The target is a DUF4177 domain-containing protein from Couchioplanes caeruleus, possibly just one domain of it, and the binder is a 90-residue miniprotein. All structures here are computed rather than measured, as is every verdict on whether a change strengthens, weakens or maintains binding.

Target sequence: MTAPRPPRWFSAEDIVHGRVSLAGYPFRYIWINATPSSGFRVTVASGSTVAAMVDMVFTAAEMLEAEGWQVVNFEQDGKVAYLRRPA

Starting binder: NLFNAANGGRPWDVLGRKDANGVWRILKILPAGTEEARRAEPDELDEESIRAFKARLSPANLAEFRRRLEEQLAAFGITNVDIDAIARVQ

This is the structural model for those sequences.
């Protein structure tokens, strides 16, 4: 059996909802954003969609930091996070 | 907005999933913050939740809800959505 090269991108929503685990992940750099991969939950409210996207990214980043990842950069005003696992 | 006022000021949670053909399907619409909404998963169509939601809204408020939902989904990169399925639930 041959596994394809793992992705560098992950959906923040999948991280927040426990749909993906980075245990045993081979690379030291990843990036995340708020786009869902397969399922979504959206609260239709009067608030800013941008704020909701940033909150999702920050929440996922905080969960990954608890697992030893570090945010090394944000792009697009917080909608994209780049993370590294230190050696 | 008036669709949240019909729900006691609470917003609505919309749950959906991409089907095998790559189309995003709306599966559930539930009052945010309730136990039902918190335990819900985007697993299968819940027509009763959508019907109950629609029963609370005027046609004008439903149209505004759909517009706002489409806008929010597009911002999240979710663009191939069967939004008209809400209207078809009876």
């Amino acid at each position: 059996m041959t596994a394809p090269r793992p992705p560098r991108w992950f959906s923040a929503e999948d991280i927040v909802h426990g749909r993906v685990s980075l245990a045993g992940y081979p690379f030291r750099y990843i990036w995340i954003n708020a786009t869902p991969s397969s399922g979504f939950r959206v609260t239709v409210a009067s608030g800013s969609t941008v704020a909701a996207m940033v909150d999702m990214v920050f929440t996922a980043a905080e969960m990954l930091e608890a697992e030893g990842w570090q945010v090394v950069n944000f792009e697009q005003d917080g909608k994209v996070a780049y993370l590294r696992r230190p050696a | 907005n008036l669709f949240n006022a019909a729900n006691g000021g609470r917003p609505w949670d919309v749950l959906g999933r991409k089907d095998a053909n790559g189309v995003w399907r709306i599966l559930k619409i539930l009052p945010a913050g309730t136990e039902e909404a918190r335990r819900a998963e985007p697993d299968e169509l819940d027509e009763e939740s959508i019907r109950a939601f629609k029963a609370r809204l005027s046609p004008a408020n439903l149209a505004e809800f759909r517009r706002r939902l489409e806008e929010q989904l597009a911002a999240f990169g979710i663009t191939n959505v069967d939004i008209d399925a809400i209207a078809r639930v009876q």

The site centres on a target strand running from Gly39 to Val44, with its flanking loops and a helix bearing Thr49 and Met53. The binder's first strand pairs with the target strand through backbone hydrogen bonds, while its fourth helix lies against the hydrophobic side chains.

## Mutant 1: positions 3 and 15

Q: Binder Phe3 rests against target Val44, and binder Leu15 against target Arg41. What comes of changing phenylalanine 3 to leucine and leucine 15 to proline?

A: The mutant is a far poorer predicted binder than the starting design, and no reliable complex emerges. Proline lacks a backbone NH and may distort the pairing strand, though the two mutations cannot be separated.

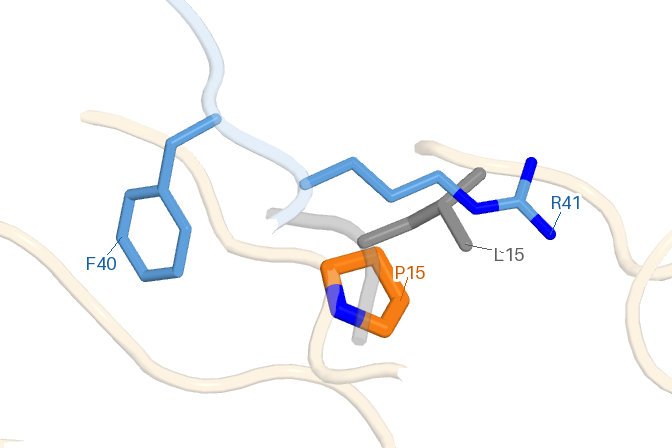
Leucine 15 to proline beside target Phe40 and Arg41, with the old side chain gray, the new one orange and target residues blue. Throughout, dashed lines are the polar contacts of just the one model drawn; only those that persist from model to model count as bonds in the text.

## Mutant 2: position 76

Q: Binder Phe76 contacts target Ala34, Thr49 and Met53, and its backbone hydrogen-bonds to Thr35. How does phenylalanine 76 to arginine fare?

A: This is a better predicted binder and becomes the best design so far. Arg76 keeps the Thr35 bond, forms a salt bridge with target Glu13, hydrogen-bonds to the backbone of Ala34 and Arg41, and lies against Pro36, Met53 and Met56. The long side chain probably helps by reaching polar partners while retaining hydrophobic contact.

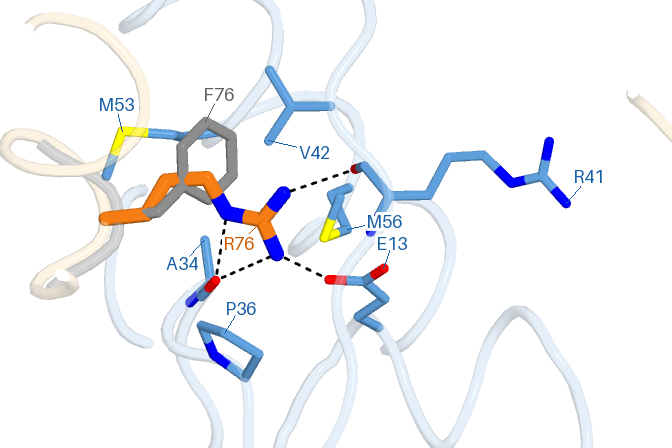
Phenylalanine 76 to arginine among target Glu13, Ala34, Pro36, Arg41, Met53 and Met56.

## Mutant 3: positions 32, 42 and 75

Q: Binder Ala32 grazes target Thr43, binder Pro42 grazes Gly39 and Phe40, and binder Ala75 grazes Thr49 and Met53. What follows from alanine 32 to leucine, proline 42 to alanine and alanine 75 to tyrosine?

A: The result is a much poorer predicted binder. Tyr75 reaches target Val50 and Met53 and hydrogen-bonds to Lys79, but Ala42 has no lasting contact and binder Gln72 loses its bond to the target's Thr43 backbone. The tyrosine may displace the helix, or losing proline may loosen a loop.

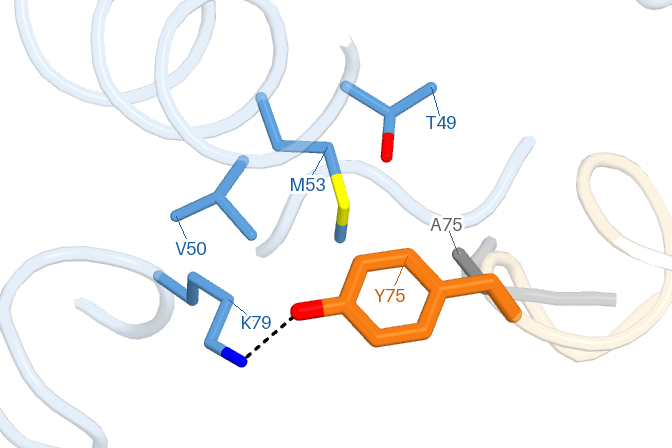
Alanine 75 to tyrosine near target Thr49, Val50, Met53 and Lys79.

## Mutant 4: positions 16, 26 and 73

Q: Binder Gly16 pairs with the backbone of target Phe40, binder Leu73 touches that residue, and binder Ile26 has no regular target partner. What about glycine 16 to glutamine, isoleucine 26 to tyrosine and leucine 73 to alanine?

A: Together they give a far poorer predicted binder. Gln16 keeps the pairing and leans on Phe40, but Ala73 loses contact and binder Arg76 loses its salt bridge. Crowding at 16 and a cavity at 73 are both plausible causes.

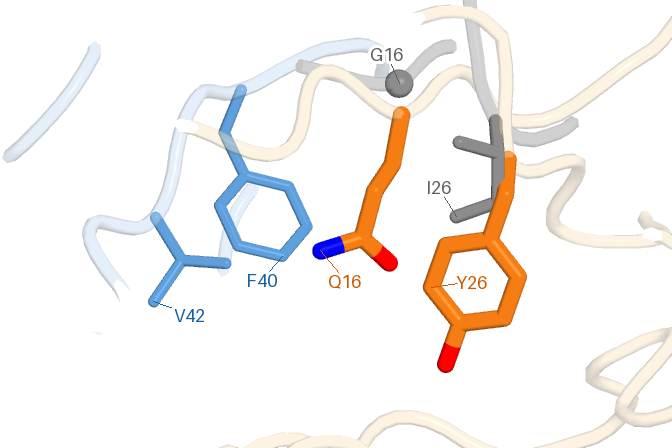
Glycine 16 to glutamine and isoleucine 26 to tyrosine, with target Phe40 and Val42.

## Mutant 5: position 69

Q: Binder Leu69 sits against target Val44. What does leucine 69 to phenylalanine do?

A: It makes a roughly equivalent predicted binder, so Leu69 stays. The ring reaches target Phe40 and Val42 as well as Val44, yet the wider contact brings no clear gain, perhaps because leucine already fills the space adequately.

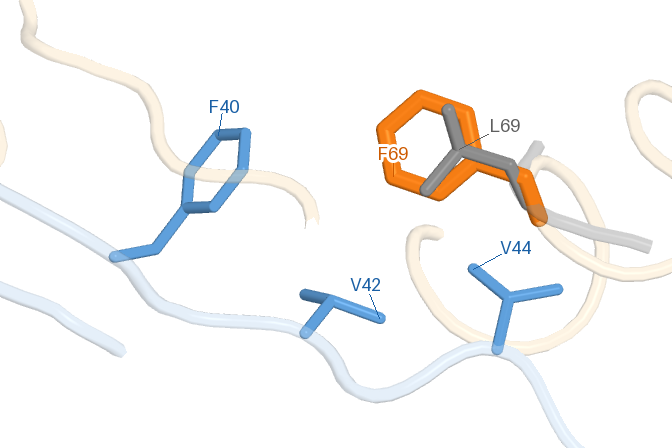
Leucine 69 to phenylalanine beside target Phe40, Val42 and Val44.

## Mutant 6: position 18

Q: Binder Lys18 makes a backbone hydrogen bond with target Ser38. What happens with lysine 18 to glutamate?

A: The mutant is a far poorer predicted binder. The backbone bond survives, while binder Arg76 shifts toward target Val42 and away from Ala34 and Met53. Local contacts do not explain the drop, but the target's net negative charge may disfavor the charge reversal.

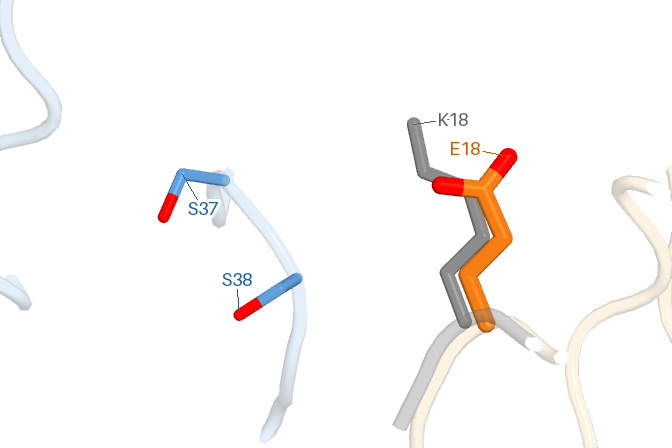
Lysine 18 to glutamate next to target Ser37 and Ser38.

## Mutant 7: positions 15, 65 and 75

Q: Binder Leu15 contacts target Arg41, binder Phe65 contacts Val44, and binder Ala75 brushes Thr49 and Met53. How do leucine 15 to lysine, phenylalanine 65 to tyrosine and alanine 75 to glycine fare?

A: They yield a much poorer predicted binder. Each new residue keeps its neighbors, but binder Ala40 and Arg76 lose hydrogen bonds to target Arg41, and binder Gln72 loses its bond to Thr43. Lysine may repel Arg41, and glycine may weaken the helix.

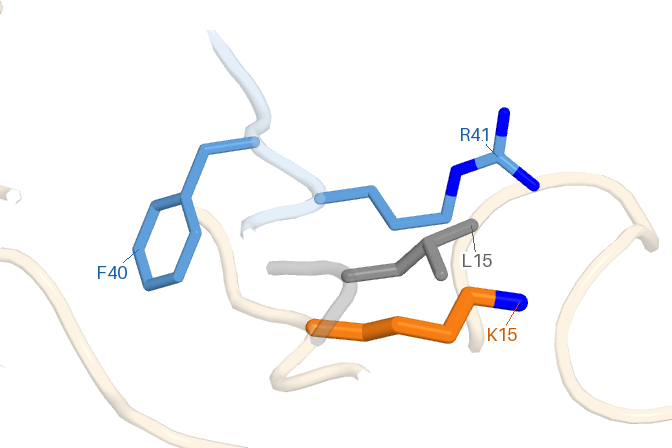
Leucine 15 to lysine beside target Phe40 and Arg41.

## Mutant 8: positions 4, 72 and 76

Q: Binder Asn4 hydrogen-bonds to the backbone of target Ala45. Binder Gln72 bonds to the backbone of Thr43 and Ala45 and touches Val42 and Thr49, while binder Arg76 bridges to Glu13 amid its other contacts. What comes of asparagine 4 to phenylalanine, glutamine 72 to aspartate and arginine 76 to tyrosine?

A: The combination is a better predicted binder, and all three mutations carry forward. Phe4 covers target Val44, Ala45 and Ser46, and Asp72 touches only Thr49. Tyr76 keeps the Thr35 bond and nestles among Ala34, Val42, Thr49 and Met53, while binder Arg68 gains a bond to the target's Gly47 backbone. Aromatic packing may outweigh the lost polar bonds, though no single mutation can take the credit.

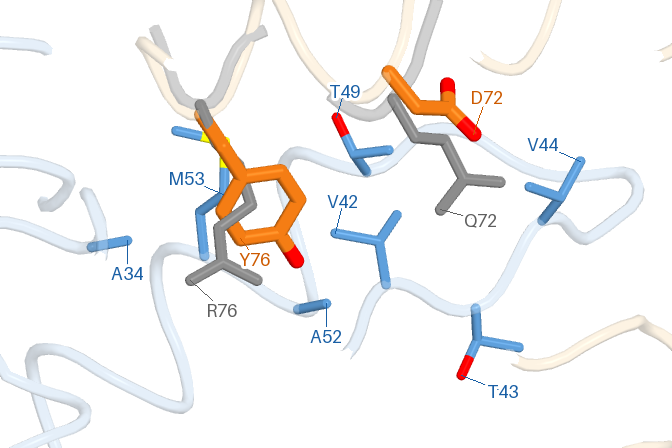
Arginine 76 to tyrosine and glutamine 72 to aspartate, with target Ala34, Val42, Thr43, Thr49 and Met53.

## Mutant 9: position 15

Q: Binder Leu15 still lies along target Arg41. What does leucine 15 to lysine do alone?

A: It produces a poorer predicted binder. Lys15 puts a positive charge beside Arg41, which loses its salt bridge with binder Asp13 and its hydrogen bond with binder Ala40. Repulsion probably moves the arginine away from these partners.

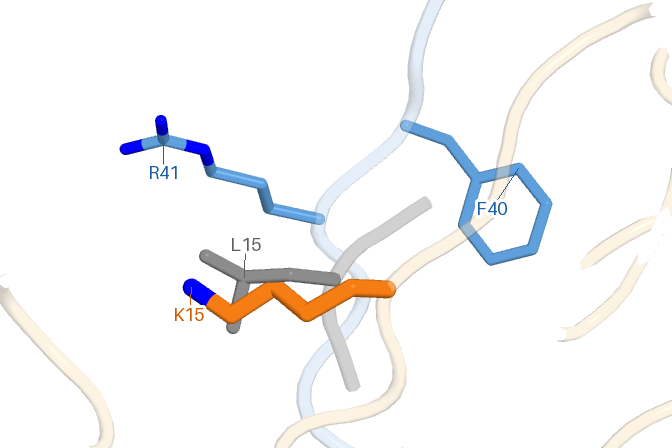
Leucine 15 to lysine, shown with target Phe40 and Arg41.

## Mutant 10: positions 13, 16 and 65

Q: Binder Asp13 forms a salt bridge with target Arg41 and a hydrogen bond with Thr43, binder Gly16 pairs with Phe40, and binder Phe65 meets Val44. What about aspartate 13 to threonine, glycine 16 to asparagine and phenylalanine 65 to threonine?

A: This is a far poorer predicted binder, whose placement on the target is uncertain. Removing a charge partner and a hydrophobic ring while adding bulk at 16 could each contribute.

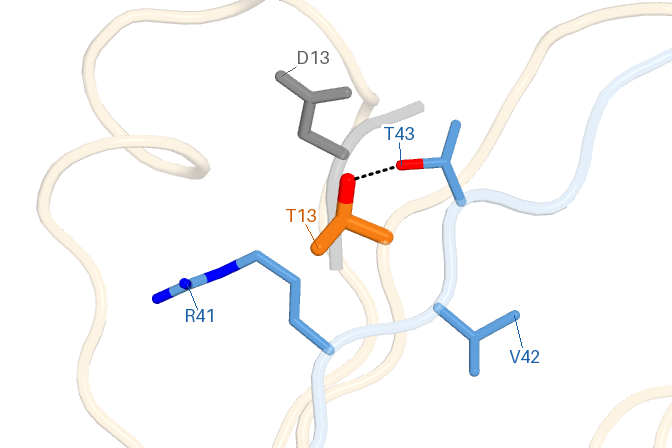
Aspartate 13 to threonine near target Arg41, Val42 and Thr43.

## Mutant 11: positions 68 and 69

Q: Binder Arg68 and Leu69 both touch target Val44, and Arg68 hydrogen-bonds to the backbone of Ala45 and Gly47. What follows from arginine 68 to histidine and leucine 69 to lysine?

A: A much poorer predicted binder results. His68 only skims Val44 and makes neither bond, probably because it is too short. Lys69 still meets Val44 but brings a charge to a hydrophobic patch.

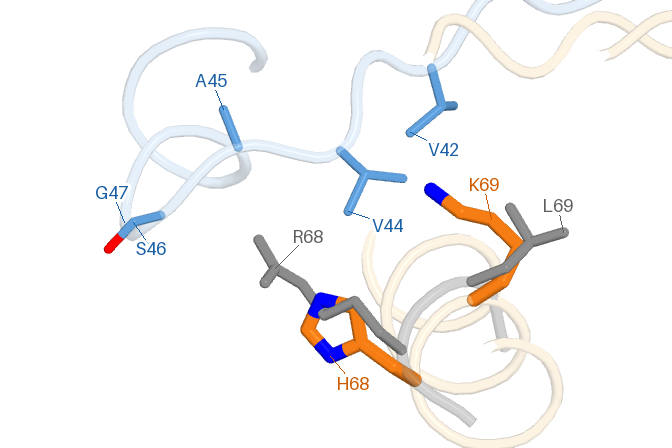
Arginine 68 to histidine and leucine 69 to lysine, with target Val42, Val44, Ala45 and Gly47.

## Mutant 12: positions 72 and 76

Q: Binder Asp72 touches target Thr49, and binder Tyr76 sits among Ala34, Val42, Thr49 and Met53. How do aspartate 72 to asparagine and tyrosine 76 to serine fare?

A: The pair makes a far poorer predicted binder, with no dependable binding arrangement. Serine would leave the tyrosine's space largely empty, which seems the likelier cause, though neither mutation is tested alone.

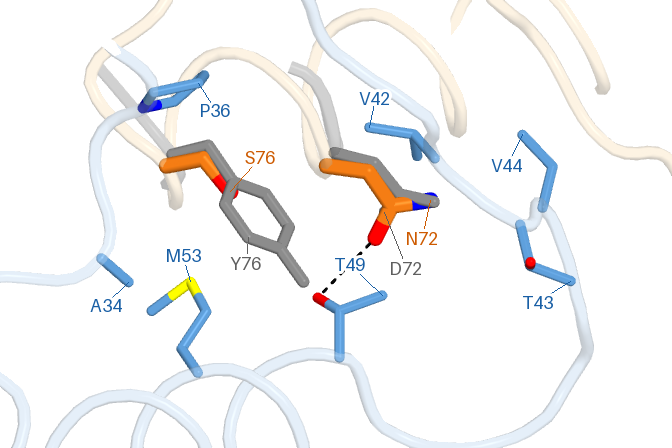
Tyrosine 76 to serine and aspartate 72 to asparagine, with target Ala34, Val42, Thr49 and Met53.

## Mutant 13: positions 75 and 78

Q: Binder Ala75 lightly touches target Thr49 and Met53, and binder Ile78 rests against Pro36 and Phe40. What comes of alanine 75 to leucine and isoleucine 78 to valine?

A: The mutant is a better predicted binder and is now the best design so far. Leu75 settles against Thr49, Val78 keeps the isoleucine's partners, and binder Asp72 gains a hydrogen bond to Thr49. A closer fit around that threonine may explain the pair's advantage.

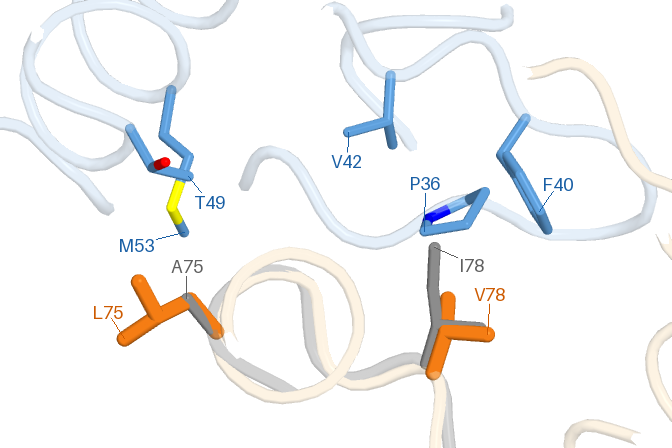
Isoleucine 78 to valine and alanine 75 to leucine, with target Pro36, Phe40, Thr49 and Met53.

## Mutant 14: positions 17, 69 and 72

Q: Binder Arg17 brushes target Ser38 and Gly39, binder Leu69 contacts Val44, and binder Asp72 bonds to Thr49. What about arginine 17 to histidine, leucine 69 to phenylalanine and aspartate 72 to glutamate?

A: This set is a far poorer predicted binder. The old contacts persist, and Phe69 and Glu72 both reach target Val42, which binder Leu73 no longer touches. Phe69 alone was neutral earlier, so crowding with Glu72 or the loss of Arg17's charge may be responsible.

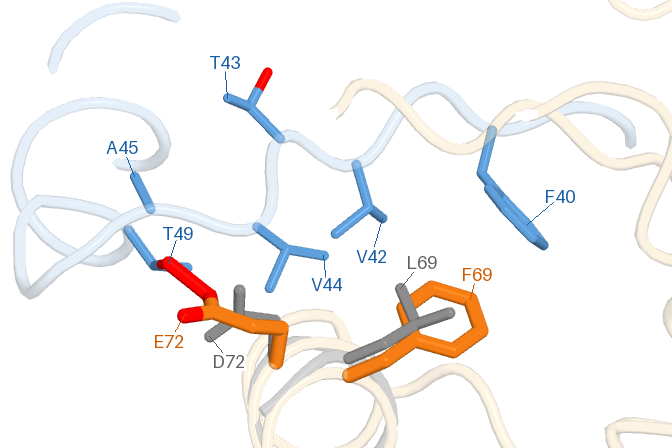
Aspartate 72 to glutamate and leucine 69 to phenylalanine, with target Phe40, Val42, Val44 and Thr49.

## Mutant 15: position 65

Q: Binder Phe65 lies against target Val44. What does phenylalanine 65 to valine do?

A: It leaves a much poorer predicted binder. Val65 makes no consistent target contact, and binder Arg68 and Leu69 also lose touch with Val44. The ring appears to hold this whole cluster together.

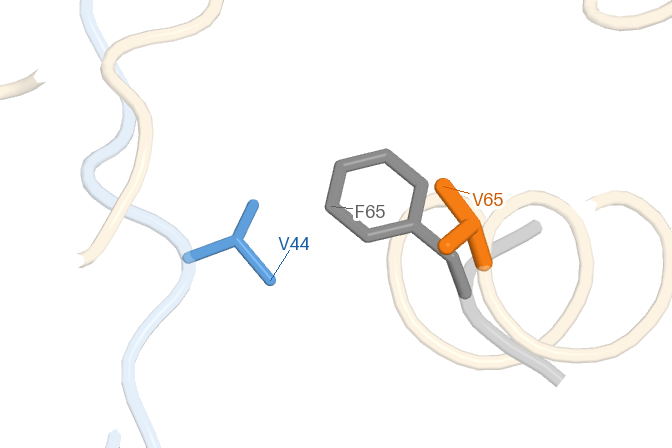
Phenylalanine 65 to valine beside target Val44.

## Mutant 16: positions 69 and 78

Q: Binder Leu69 meets target Val44, and binder Val78 meets Pro36 and Phe40. What happens with leucine 69 to isoleucine and valine 78 to alanine?

A: The design is a far poorer predicted binder. Ile69 switches to target Val42, which binder Leu73 loses, and Ala78 only grazes Pro36. Altered branching and reduced size probably leave gaps in the hydrophobic packing.

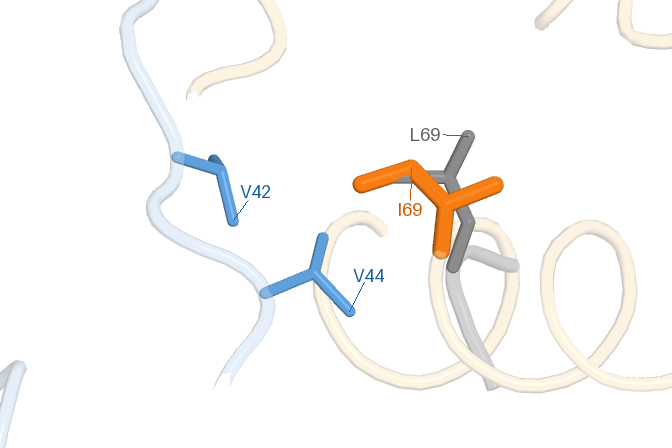
Leucine 69 to isoleucine near target Val42 and Val44.

## Mutant 17: positions 15, 32 and 65

Q: Binder Leu15 contacts target Arg41, binder Ala32 skims Thr43, and binder Phe65 contacts Val44. How do leucine 15 to phenylalanine, alanine 32 to methionine and phenylalanine 65 to leucine fare?

A: They give a poorer predicted binder. Phe15 stays against Arg41 and Met32 reaches Thr43, but Leu65 hardly meets Val44, and binder Arg68 loses that contact. This echoes Val65 and suggests the missing ring is costly.

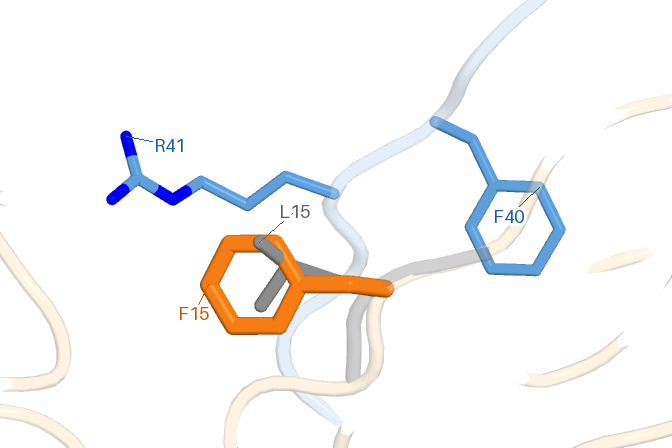
Leucine 15 to phenylalanine beside target Phe40 and Arg41.

## Mutant 18: positions 38, 73 and 76

Q: Binder Arg38 grazes target Arg41, binder Leu73 contacts Phe40 and Val42, and binder Tyr76 lies among Ala34, Val42, Thr49 and Met53. What follows from arginine 38 to histidine, leucine 73 to lysine and tyrosine 76 to histidine?

A: The outcome is a far poorer predicted binder, lacking a trustworthy docked structure. Lysine would bury a charge among hydrophobic residues, and histidine may be too small to replace tyrosine.

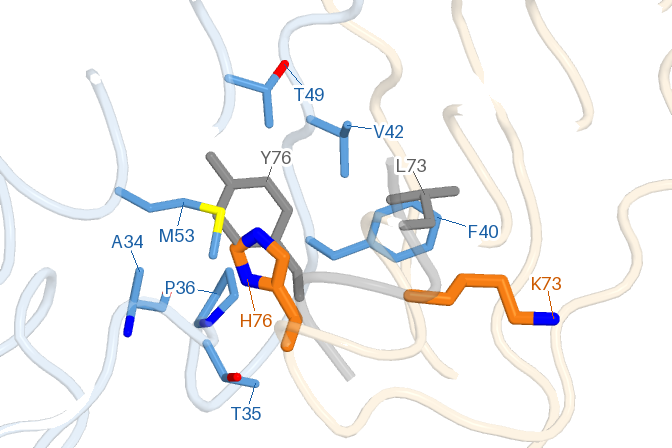
Tyrosine 76 to histidine and leucine 73 to lysine, with target Ala34, Phe40, Val42, Thr49 and Met53.

## Mutant 19: positions 13, 40 and 69

Q: Binder Asp13 bonds to target Arg41 and Thr43, the backbone of binder Ala40 bonds to Arg41, and binder Leu69 touches Val44. What about aspartate 13 to tryptophan, alanine 40 to threonine and leucine 69 to tryptophan?

A: This mutant is a much poorer predicted binder. The hydrogen bonds remain and binder Glu41 gains a salt bridge with target Arg19, but Trp13 cannot balance Arg41's charge. Trp69 keeps Val44 while binder Arg68 loses it, possibly through crowding.

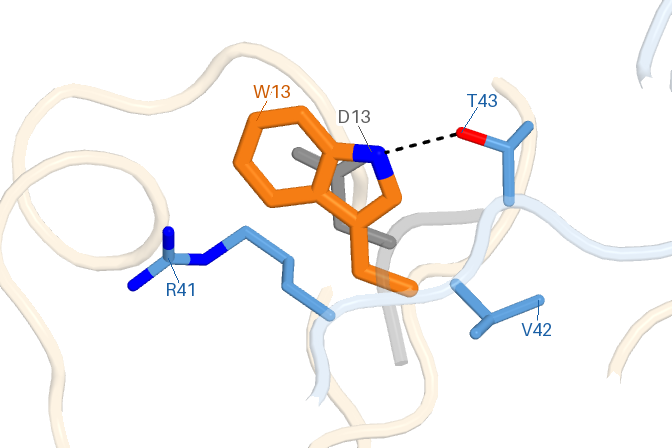
Aspartate 13 to tryptophan beside target Arg41, Val42 and Thr43.

## The overall best design

Mutant 13 is the best overall, a far better predicted binder than the start, with a confidently modelled interface. It differs from the start at Phe4, Asp72, Leu75, Tyr76 and Val78.

Final binder: NLFFAANGGRPWDVLGRKDANGVWRILKILPAGTEEARRAEPDELDEESIRAFKARLSPANLAEFRRRLEEDLALYGVTNVDIDAIARVQ

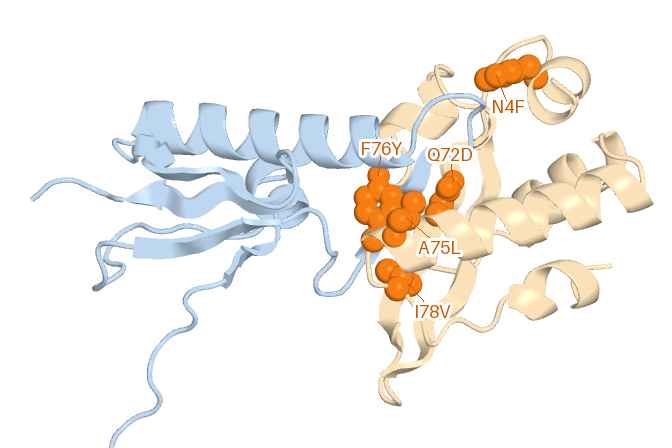
The final complex, with the target pale blue, the binder pale orange and side chains that differ from the start as orange spheres.

## What this target wants

The predictions favor a binder strand whose Trp12, Val14, Gly16 and Lys18 pair with the backbone of target Val44, Val42, Phe40 and Ser38. Around target Arg41, they favor acidic Asp13 and uncharged Leu15 on the binder.

Along the binder's fourth helix, they favor Phe65 and a hydrophobic residue at 69, leucine or phenylalanine, against target Val44, with Arg68 reaching the backbone of the target's loop. Binder Trp24, Leu73 and Val78 cover target Phe40. Position 76 suits a large side chain: arginine improves on phenylalanine, and tyrosine serves in the best combination. Binder Asp72 and Leu75 meet target Thr49, and binder Phe4 covers Ala45 and Ser46, though each arrives alongside other mutations.

The clearest changes to avoid, each modelled alone, are lysine at binder position 15, glutamate at 18 and valine at 65. Combined mutations also argue, less directly, against proline in the pairing strand, larger residues at 16, lysine at 69 or 73, and small side chains at 73, 76 or 78. Extra contacts alone do not ensure a better predicted binder.